Fitting an antibody Fv to the helical face of Structural protein 5

This site on Structural protein 5 poses a mixed chemical problem. Its helices and an adjoining loop display aromatic and aliphatic side chains among charged ones, many of them acidic. A binder has to cover the greasy patches while offering partners to the polar groups it takes out of water. All structures and binding effects described here are computed predictions, not measurements.

Target sequence: MKLKKQIELLNNMLKTHDEKVDEHFPTDEKQVPAYAKAQYMDLFGILQDVAEAFETVSPFSKASKKALVIFVTNINEHSEMVDEIMEDTDYENWTKEQDEHYTGVFYYDLHKTVEETIEEMKEV

Starting Fv: VH: QVQLVQSGAEVKKPGSSVKVSCKASGYTFTSYAISWVRQAPGQGLEWIGGIIIAYDRANYNAKFQGRVTITVDKSTTTAYMELSSLRSEDTAVYFCARYDLPIGYLAQIVWGQGTTVTVSS VL: DIQMTQSPSSLSASVGDRVTITCKASQSIYSSLAWYQQKPGKAPKFLIYAASKLQSGVPDRFSGSGSGTDFTLTISSLQPEDFATYFCQQSKKEPWTFGQGTKLEIK

This is the structural model for those sequences.
């Protein structure tokens, strides 16, 4: 069973996000940390719609269910990394600089997680 | 003033290891990442890996996986790169670099002065 | 790995010339491209981030353009201090790879 529609959907969601990031990238390099934090929130928000999007392109299918299991498993691994960093660094007491830096790290990891999810789906 | 000061030149025999230090000053050490890049004589630049300092998490170019370890000491604001099982082709200048957030768009990059490592039999 | 190919490998030019250097990625990197200047025996100097954005303190005779796979560094009026080797680097996907460099020499 191939996950072609689900792979295409995730690829298109990520591509659309990446094009937006590229188009609005800051002209002042000192604004990059705040921008990265904003892009984490944007990407995270987009990914909350994945389950519904899979159902729309392939309703009640084994492919959508299998794709969703792969996706959720990998997102949970990302969330565990985030939780570990927040606990280890005492997130309640982050400065603005720490908040922007750590959230930028979260963004990089989330983006990489989506790419790896797409690659994993291709091997099914 | 942001500054990265690296340890001095090293001459090593094949099969040994080298550990290069990179002392950071003038900024909040844990708010940025450090990468390591090398340049063989007359050659281009090669990314070795980097470290997310606050989390103490390193990522490596697969070419070097298993031979390289990147670490930090937060108390001395110093990053380290250790390369083991040295070969003559590891002869290069090794640079540390501080960069802004790992968003895939490198910005605010500051370089160390470089450390020459010579591996000769 | 994403391969970065620069052209030309070397270039001779005179003070005052307009110089262009190109960099091609083996797949789309959007605008995740940086340009560096390196003089012999020195660390690279960061010039341009996000393909076209000048880092603070870089003279405005330097400009970058492009997105996707094809990128250009332009020096609008070459100065004596601009004779150096120039590198591009992509940061879209690990490992962060560099172009092989373009050596800019005085004619």
């Amino acid at each position: 069973m191939k996950l072609k529609k689900q792979i295409e959907l995730l690829n298109n969601m990520l591509k659309t996000h990446d094009e937006k990031v590229d188009e609005h990238f800051p002209t002042d390099e000192k604004q990059v940390p705040a921008y990265a934090k904003a892009q984490y929130m944007d990407l995270f928000g987009i990914l909350q719609d994945v389950a519904e999007a899979f159902e729309t392109v392939s309703p009640f299918s084994k492919a959508s269910k299998k794709a969703l299991v792969i996706f959720v498993t990998n997102i949970n691994e990302h969330s565990e990394m985030v939780d570990e960093i927040m606990e280890d660094t005492d997130y309640e007491n982050w400065t603005k600089e720490q908040d922007e830096h750590y959230t930028g790290v979260f963004y990089y990891d989330l983006h990489k997680t989506v790419e790896e999810t797409i690659e994993e789906m291709k091997e099914v | 003033q942001v500054q990265l000061v690296q340890s001095g030149a090293e001459v090593k025999k094949p099969g040994s290891s080298v550990k290069v230090s990179c002392k950071a000053s003038g900024y909040t050490f844990t708010s940025y990442a450090i990468s390591w890049v090398r340049q063989a004589p007359g050659q281009g630049l090669e990314w070795i890996g980097g470290i997310i300092i606050a989390y103490d998490r390193a990522n490596y170019n697969a070419k070097f996986q298993g031979r390289v370890t990147i670490t930090v000491d937060k108390s001395t604001t110093t990053a380290y790169m250790e390369l083991s099982s040295l070969r003559s082709e590891d002869t290069a200048v090794y640079f540390c670099a501080r960069y802004d957030l790992p968003i895939g768009y490198l910005a605010q990059i500051v370089w160390g002065q470089g450390t020459t490592v010579t591996v000769s039999s | 790995d994403i391969q970065m190919t620069q052209s030309p490998s070397s270039l001779s030019a005179s003070v005052g010339d307009r110089v262009t250097i190109t960099c091609k990625a083996s797949q789309s990197i959007y605008s995740s491209l940086a340009w560096y200047q390196q003089k012999p025996g020195k660390a690279p100097k960061f010039l341009i981030y996000a393909a076209s954005k000048l880092q603070s303190g870089v003279p405005d005779r330097f400009s970058g353009s492009g997105s996707g796979t094809d990128f250009t560094l332009t020096i609008s009026s070459l100065q004596p201090e601009d004779f150096a080797t120039y590198f591009c680097q992509q940061s879209k996907k690990e490992p962060w790879t560099f172009g092989q460099g373009t050596k800019l020499e005085i004619k």

Residues are numbered sequentially along each chain. In the starting model, the third heavy-chain loop, CDR-H3, reaches a hydrophobic patch around target F25, Y35 and Y107, while the light chain meets target D18, D22, E29 and K112. Each design is made from and compared with the reference, the best design so far, which is initially the starting Fv.

Heavy-chain S31H is predicted to weaken binding greatly. In the reference, this CDR-H1 serine hydrogen bonds to target H101 through its backbone. Histidine has the same backbone, so its larger ring may be the difficulty, but the variant cannot be placed reliably enough to tell.

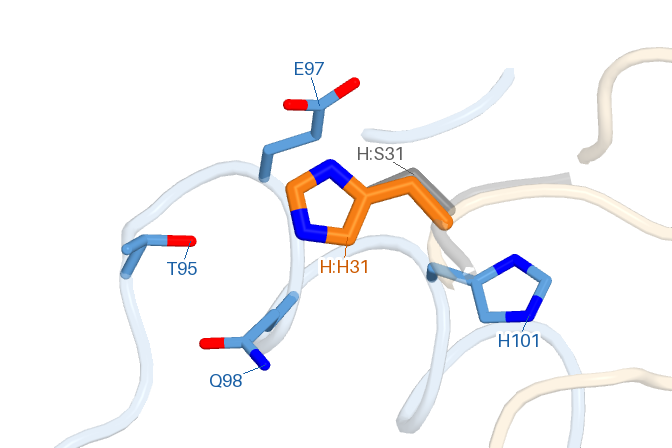
Heavy-chain S31H laid onto the reference pose near target E97, Q98 and H101, with the old side chain gray, the new one orange and target residues blue. Throughout, dashed lines are the polar contacts of just the one model drawn; the discussion ignores those that don't recur across predictions.

With heavy-chain Y55R+R57H, the modelled interface deteriorates sharply. The edits remove a CDR-H2 tyrosine lying against target M81 and I85 and an arginine salt-bridged to target D109. A charge suits that greasy patch poorly, and histidine is shorter than arginine and mostly neutral. Either could be responsible, and the new pose is uncertain.

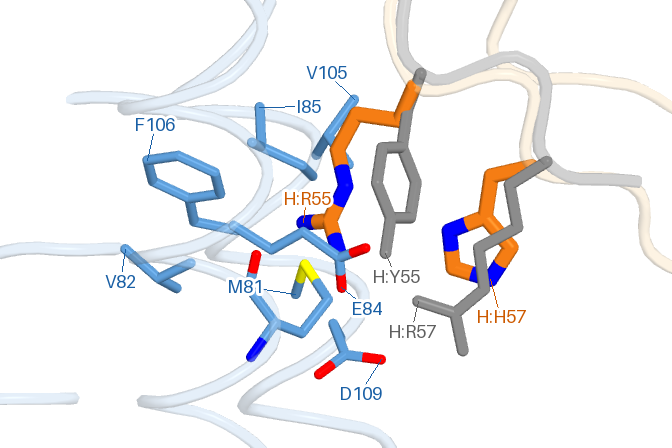
Heavy-chain Y55R+R57H laid onto the reference pose near target M81, I85, V105 and D109.

Heavy-chain Y105R + light-chain E94L is also predicted to weaken binding greatly. The tyrosine touches target V21 and F25 and hydrogen bonds to target D22, while the CDR-L3 glutamate engages target Y108 and K112. With both changed and no dependable pose, this design cannot apportion the loss.

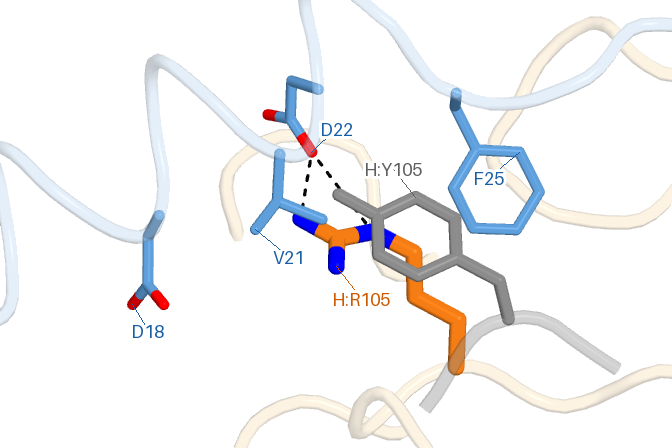
Heavy-chain Y105R with target D18, V21, D22 and F25.

Light-chain E94D is predicted to weaken binding. Aspartate keeps the negative charge but is one methylene shorter, so it may struggle to reproduce the hydrogen bond to target Y108 and the salt bridge to target K112. Its actual contacts are unresolved.

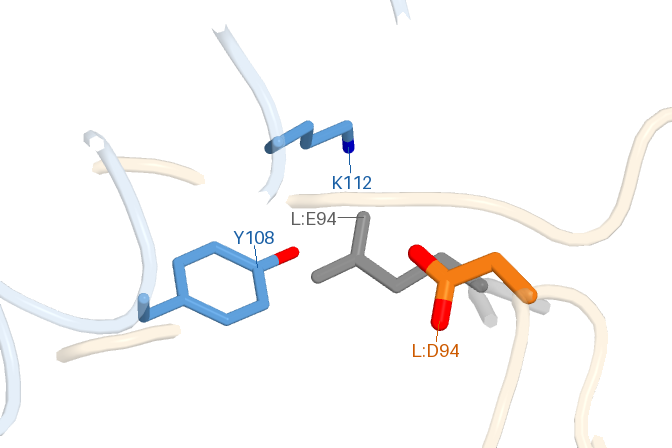
Light-chain E94D with target Y108 and K112.

Light-chain Y49K+E94V makes the modelled interface deteriorate severely. The framework tyrosine rests against target F25 and E29 and hydrogen bonds to the target backbone at T27 and E29. Lysine gives up that ring, and valine cannot replace the glutamate's polar bonds. Both losses may matter, though the model settles on no clear arrangement.

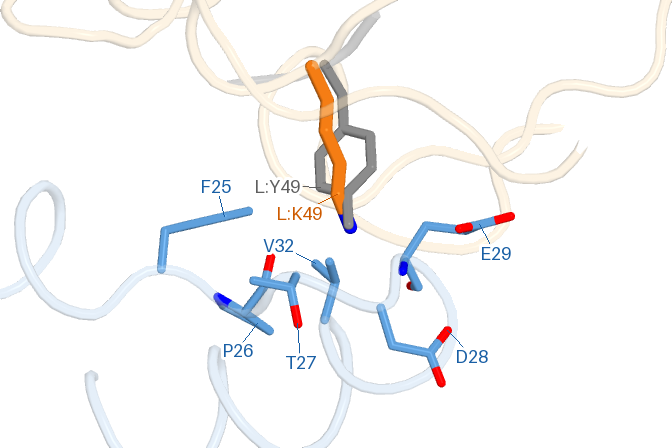
Light-chain Y49K laid onto the reference pose near target F25, T27, E29 and V32.

Heavy-chain D100N+P102F is predicted to strengthen binding greatly, and this design becomes the reference. The CDR-H3 proline only grazes target G104, V105 and Y108, whereas phenylalanine settles among target V21, F25, Y35, A36 and Y107. The asparagine, like the aspartate, makes only faint contact, and heavy-chain Q108 leaves target E29. Burying an aromatic ring is a plausible gain, but so is removing a negative charge near an acidic target, so the credit belongs to the pair.

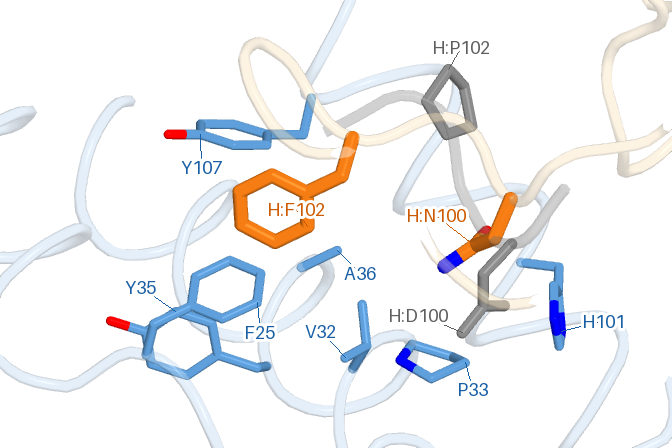
Heavy-chain D100N+P102F with target F25, V32, Y35, A36, H101 and Y107.

On this new reference, light-chain E94N is predicted to weaken binding substantially. The glutamate here hydrogen bonds to target Y108, and the variant has no trustworthy pose. Asparagine can form hydrogen bonds but is shorter and uncharged, suggesting that polarity alone is insufficient.

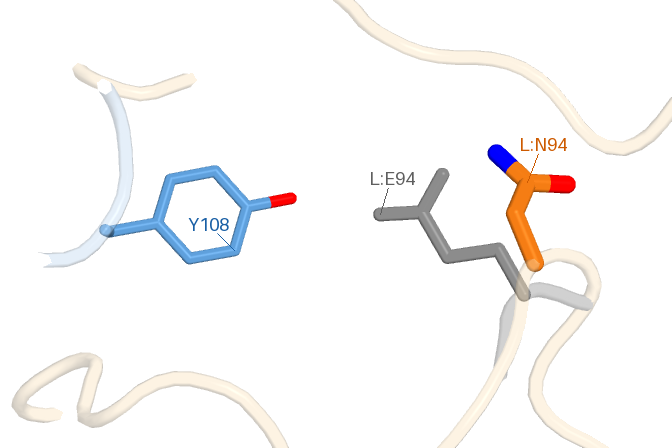
Light-chain E94N with target Y108.

With heavy-chain Y55V + light-chain Y49W, the modelled interface improves, and both edits are carried forward. Valine keeps the contact with target I85 but gives up target M81, V105 and D109. Tryptophan still covers target F25 and E29, without the tyrosine's hydrogen bonds to the target backbone. Elsewhere, heavy-chain F102 gains target V32 and light-chain E94 draws against target Y108. The edited residues lose contacts, which does not explain the gain; the Fv may simply seat better overall.

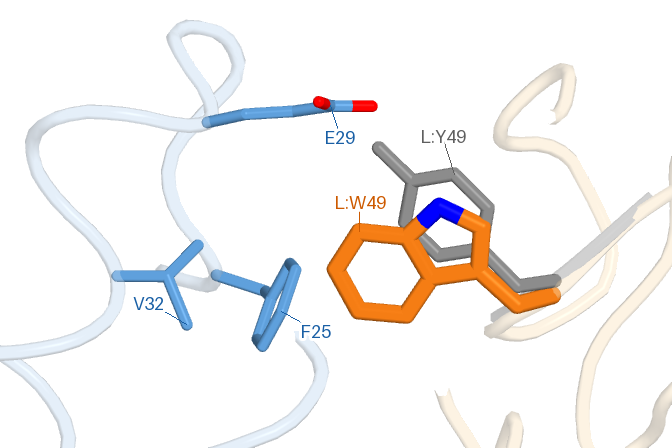
Light-chain Y49W, with the old binder laid onto the new pose, near target F25, E29 and V32.

Light-chain E94L alone is predicted to weaken binding greatly. Leucine still leans on target Y108, but the hydrogen bond to that tyrosine and the salt bridge to target K112 disappear. Taken with the aspartate and asparagine variants, this suggests that the position needs both the charge and the reach of glutamate.

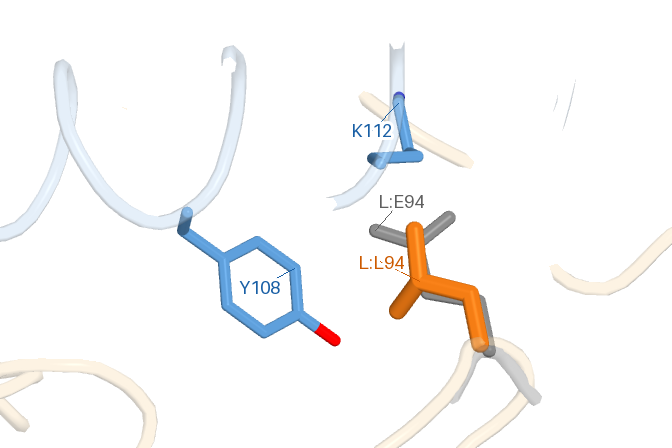
Light-chain E94L with target Y108 and K112.

The modelled interface deteriorates with heavy-chain N100T. In the current reference, the asparagine both hydrogen bonds to target H101 and lies against it. Threonine keeps a hydrogen bond but loses the close fit, perhaps because its short, branched side chain covers the ring less well than a flat amide.

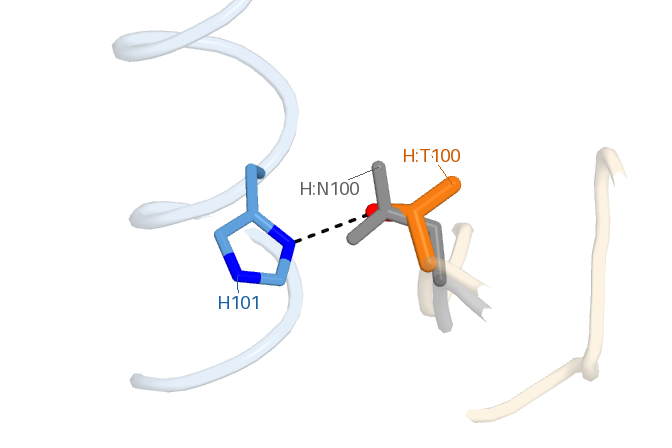
Heavy-chain N100T with target H101.

Light-chain S31T is predicted to weaken binding sharply. Either residue at this CDR-L1 position hydrogen bonds to target D22. Threonine even adds contact with it, and light-chain W49 gains target V32. These contacts do not account for the loss, though the extra methyl group may be awkward to accommodate.

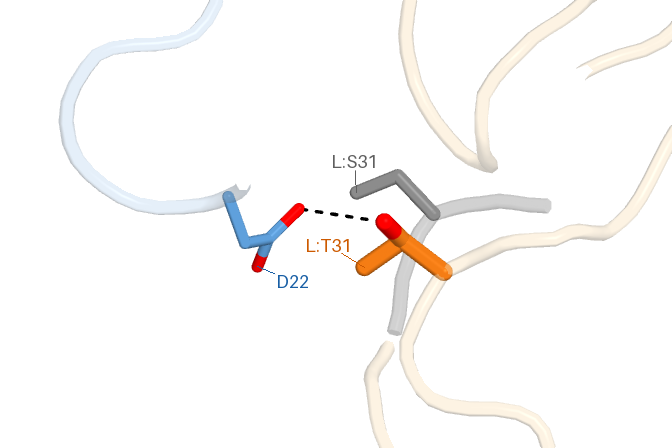
Light-chain S31T with target D22.

With heavy-chain A54W+Y105N, the modelled interface deteriorates greatly. Where alanine touches target Y102, tryptophan also spreads over target I85, T89 and V105. The asparagine, however, loses the tyrosine's hold on target F25 and finds no lasting partner, and heavy-chain N100 fits less closely against target H101. Lost coverage in CDR-H3, excess bulk in CDR-H2 or both could be at fault.

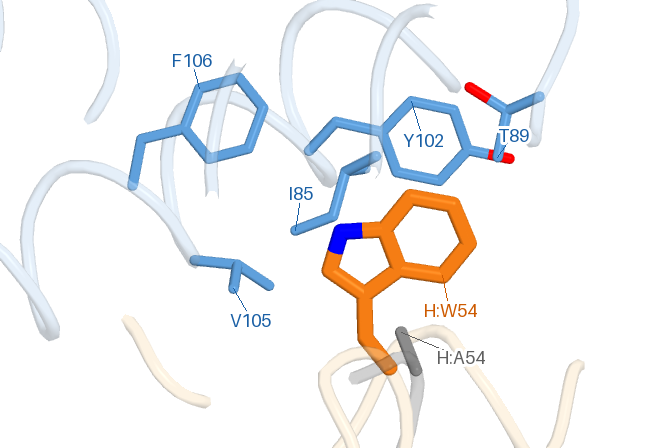
Heavy-chain A54W, with the old binder laid onto the new pose, near target I85, T89, Y102 and V105.

Heavy-chain Y105R alone is predicted to strengthen binding and joins the reference. Arginine preserves the contact with target F25 and adds a salt bridge to target D22, probably because a long carbon chain with a positive tip suits a ring beside an acid. Light-chain W49 shifts from target F25 to V32, light-chain K53 bonds to the backbone of target T27, and heavy-chain T28 loses its hydrogen bond to target E97. The earlier loss with this edit therefore likely came from its partner, light-chain E94L, although the background also differs.

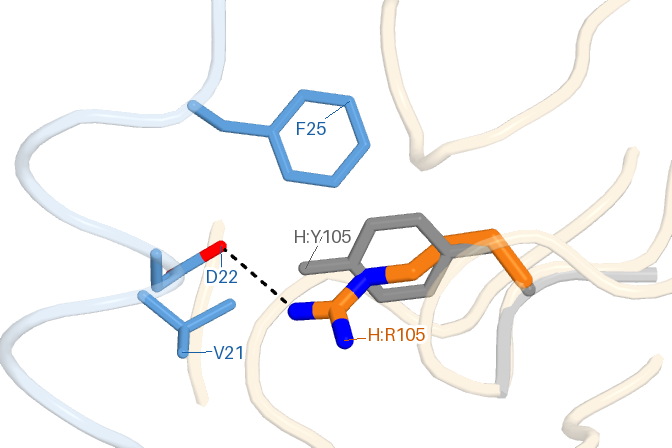
Heavy-chain Y105R with target V21, D22 and F25.

Heavy-chain R57Y+L101Y is predicted to weaken binding severely. It removes the charge that pairs with target D109 and puts a larger, stiffer side chain where leucine meets target Y108. The new contacts cannot be read with confidence. Both designs that replace heavy-chain R57 fare badly, but neither isolates it.

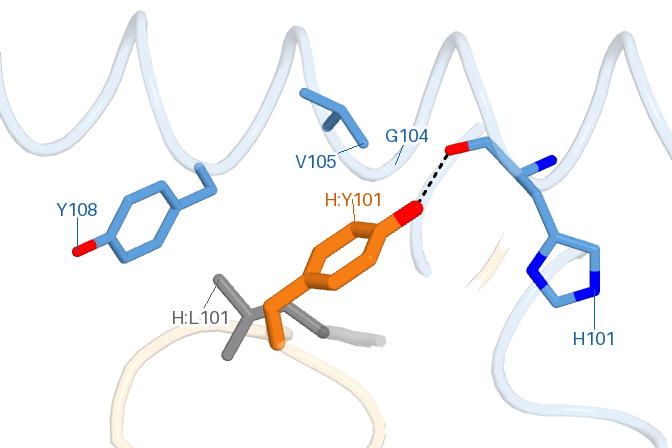
Heavy-chain L101Y with target H101, G104, V105 and Y108.

Heavy-chain Y32H + light-chain W96Y causes the modelled interface to deteriorate. Histidine trades the tyrosine's hydrogen bond and contact with target E97 for contact with target H101. In CDR-L3, tyrosine only skims target Y108, which tryptophan both covers and hydrogen bonds. Heavy-chain T28 and T30 gain bonds to target Q98 and Y102, but heavy-chain S31, V55 and N100 each lose an interaction. The smaller rings may fit less well, though their effects cannot be separated.

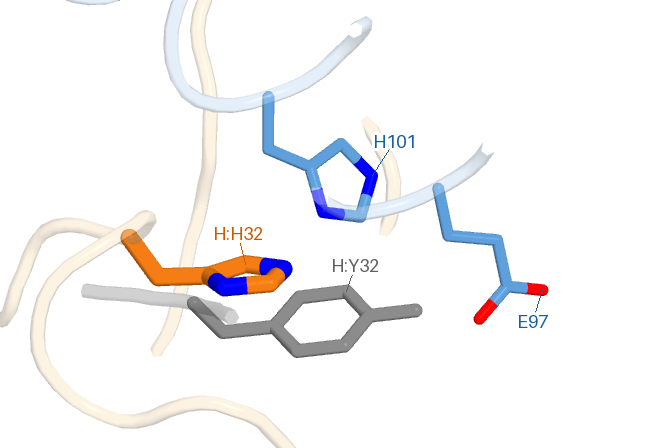
Heavy-chain Y32H with target E97 and H101.

Heavy-chain A33P+N100G is predicted to weaken binding. Neither alanine nor proline makes much contact, while glycine loses the asparagine's hydrogen bond and close fit to target H101. Heavy-chain Y32 takes up that histidine, and target E97 gains heavy-chain T28 while losing heavy-chain S31. The missing amide would agree with the threonine result, but proline and glycine can also alter loop shape.

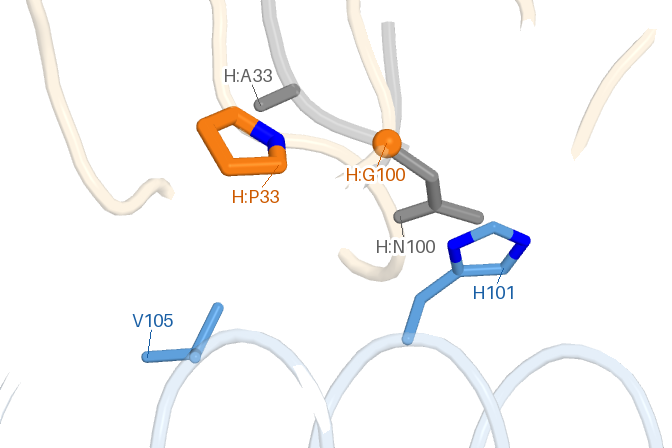
Heavy-chain A33P+N100G with target H101 and V105.

With heavy-chain I103F, the modelled interface deteriorates sharply. Both side chains contact target V21, F25, Y35, A36, Q39 and Y107, so the change shows up in their neighbours. Heavy-chain R105 loses target F25, light-chain W49 moves from target V32 back to F25, and light-chain K53 loses its bond to target T27, although light-chain K92 gains a salt bridge to target E115. The ring may overfill a pocket that isoleucine already fits.

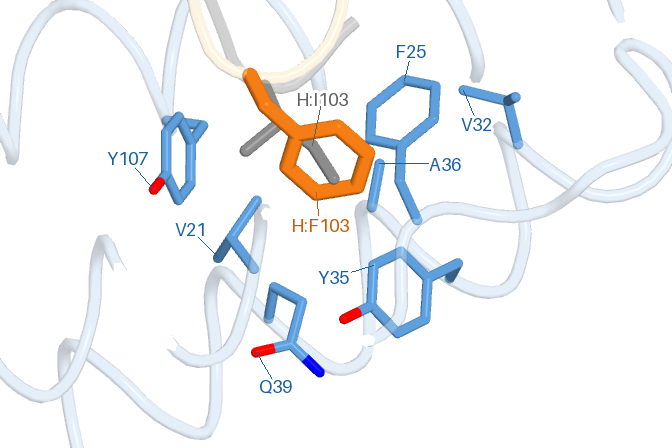
Heavy-chain I103F with target V21, F25, Y35, A36, Q39 and Y107.

The best design of the series carries heavy-chain Y55V+D100N+P102F+Y105R and light-chain Y49W, and is predicted to bind far more strongly than the starting Fv.

Its sequence: VH: QVQLVQSGAEVKKPGSSVKVSCKASGYTFTSYAISWVRQAPGQGLEWIGGIIIAVDRANYNAKFQGRVTITVDKSTTTAYMELSSLRSEDTAVYFCARYNLFIGRLAQIVWGQGTTVTVSS VL: DIQMTQSPSSLSASVGDRVTITCKASQSIYSSLAWYQQKPGKAPKFLIWAASKLQSGVPDRFSGSGSGTDFTLTISSLQPEDFATYFCQQSKKEPWTFGQGTKLEIK

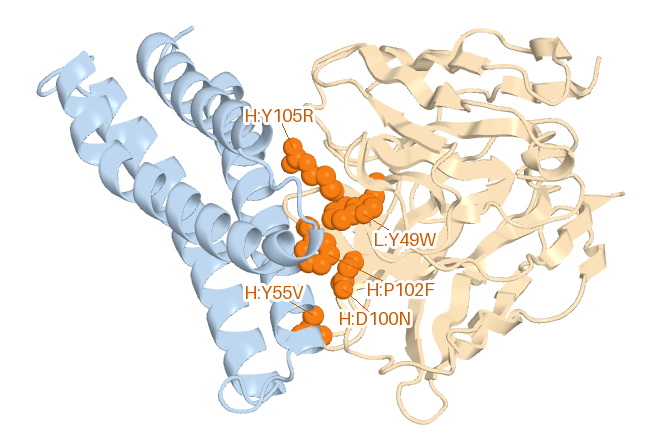
The whole final complex, with the target pale blue, the binder pale orange and side chains that differ from the start as orange spheres.

The predictions favor a hydrophobic CDR-H3 at the centre of this interface. Heavy-chain I103 occupies the pocket around target F25, Y35 and Y107, heavy-chain F102 now lies beside it on target V32 and P33, and heavy-chain L101 meets target Y108. Around them, heavy-chain I52, A54 and V55 cover target V105, Y102 and I85, while light-chain W49 and W96 cover target V32 and Y108. Of these, the heavy-chain F102 and V55 and light-chain W49 edits are supported only as members of pairs.

The favored polar side chains match their partners in reach as well as chemistry: glutamate at light-chain 94 for target Y108 and K112, asparagine at heavy-chain 100 for target H101, and arginine at heavy-chain 105 with serine at light-chain 31 for target D22. Arginine at heavy-chain 57, facing target D109, also looks worth keeping, on less direct evidence. The predictions argue against shortening or neutralising light-chain E94, trimming the amide from heavy-chain N100, branching light-chain S31 or enlarging heavy-chain I103 to a ring, even where the edit looks conservative or preserves the local contacts.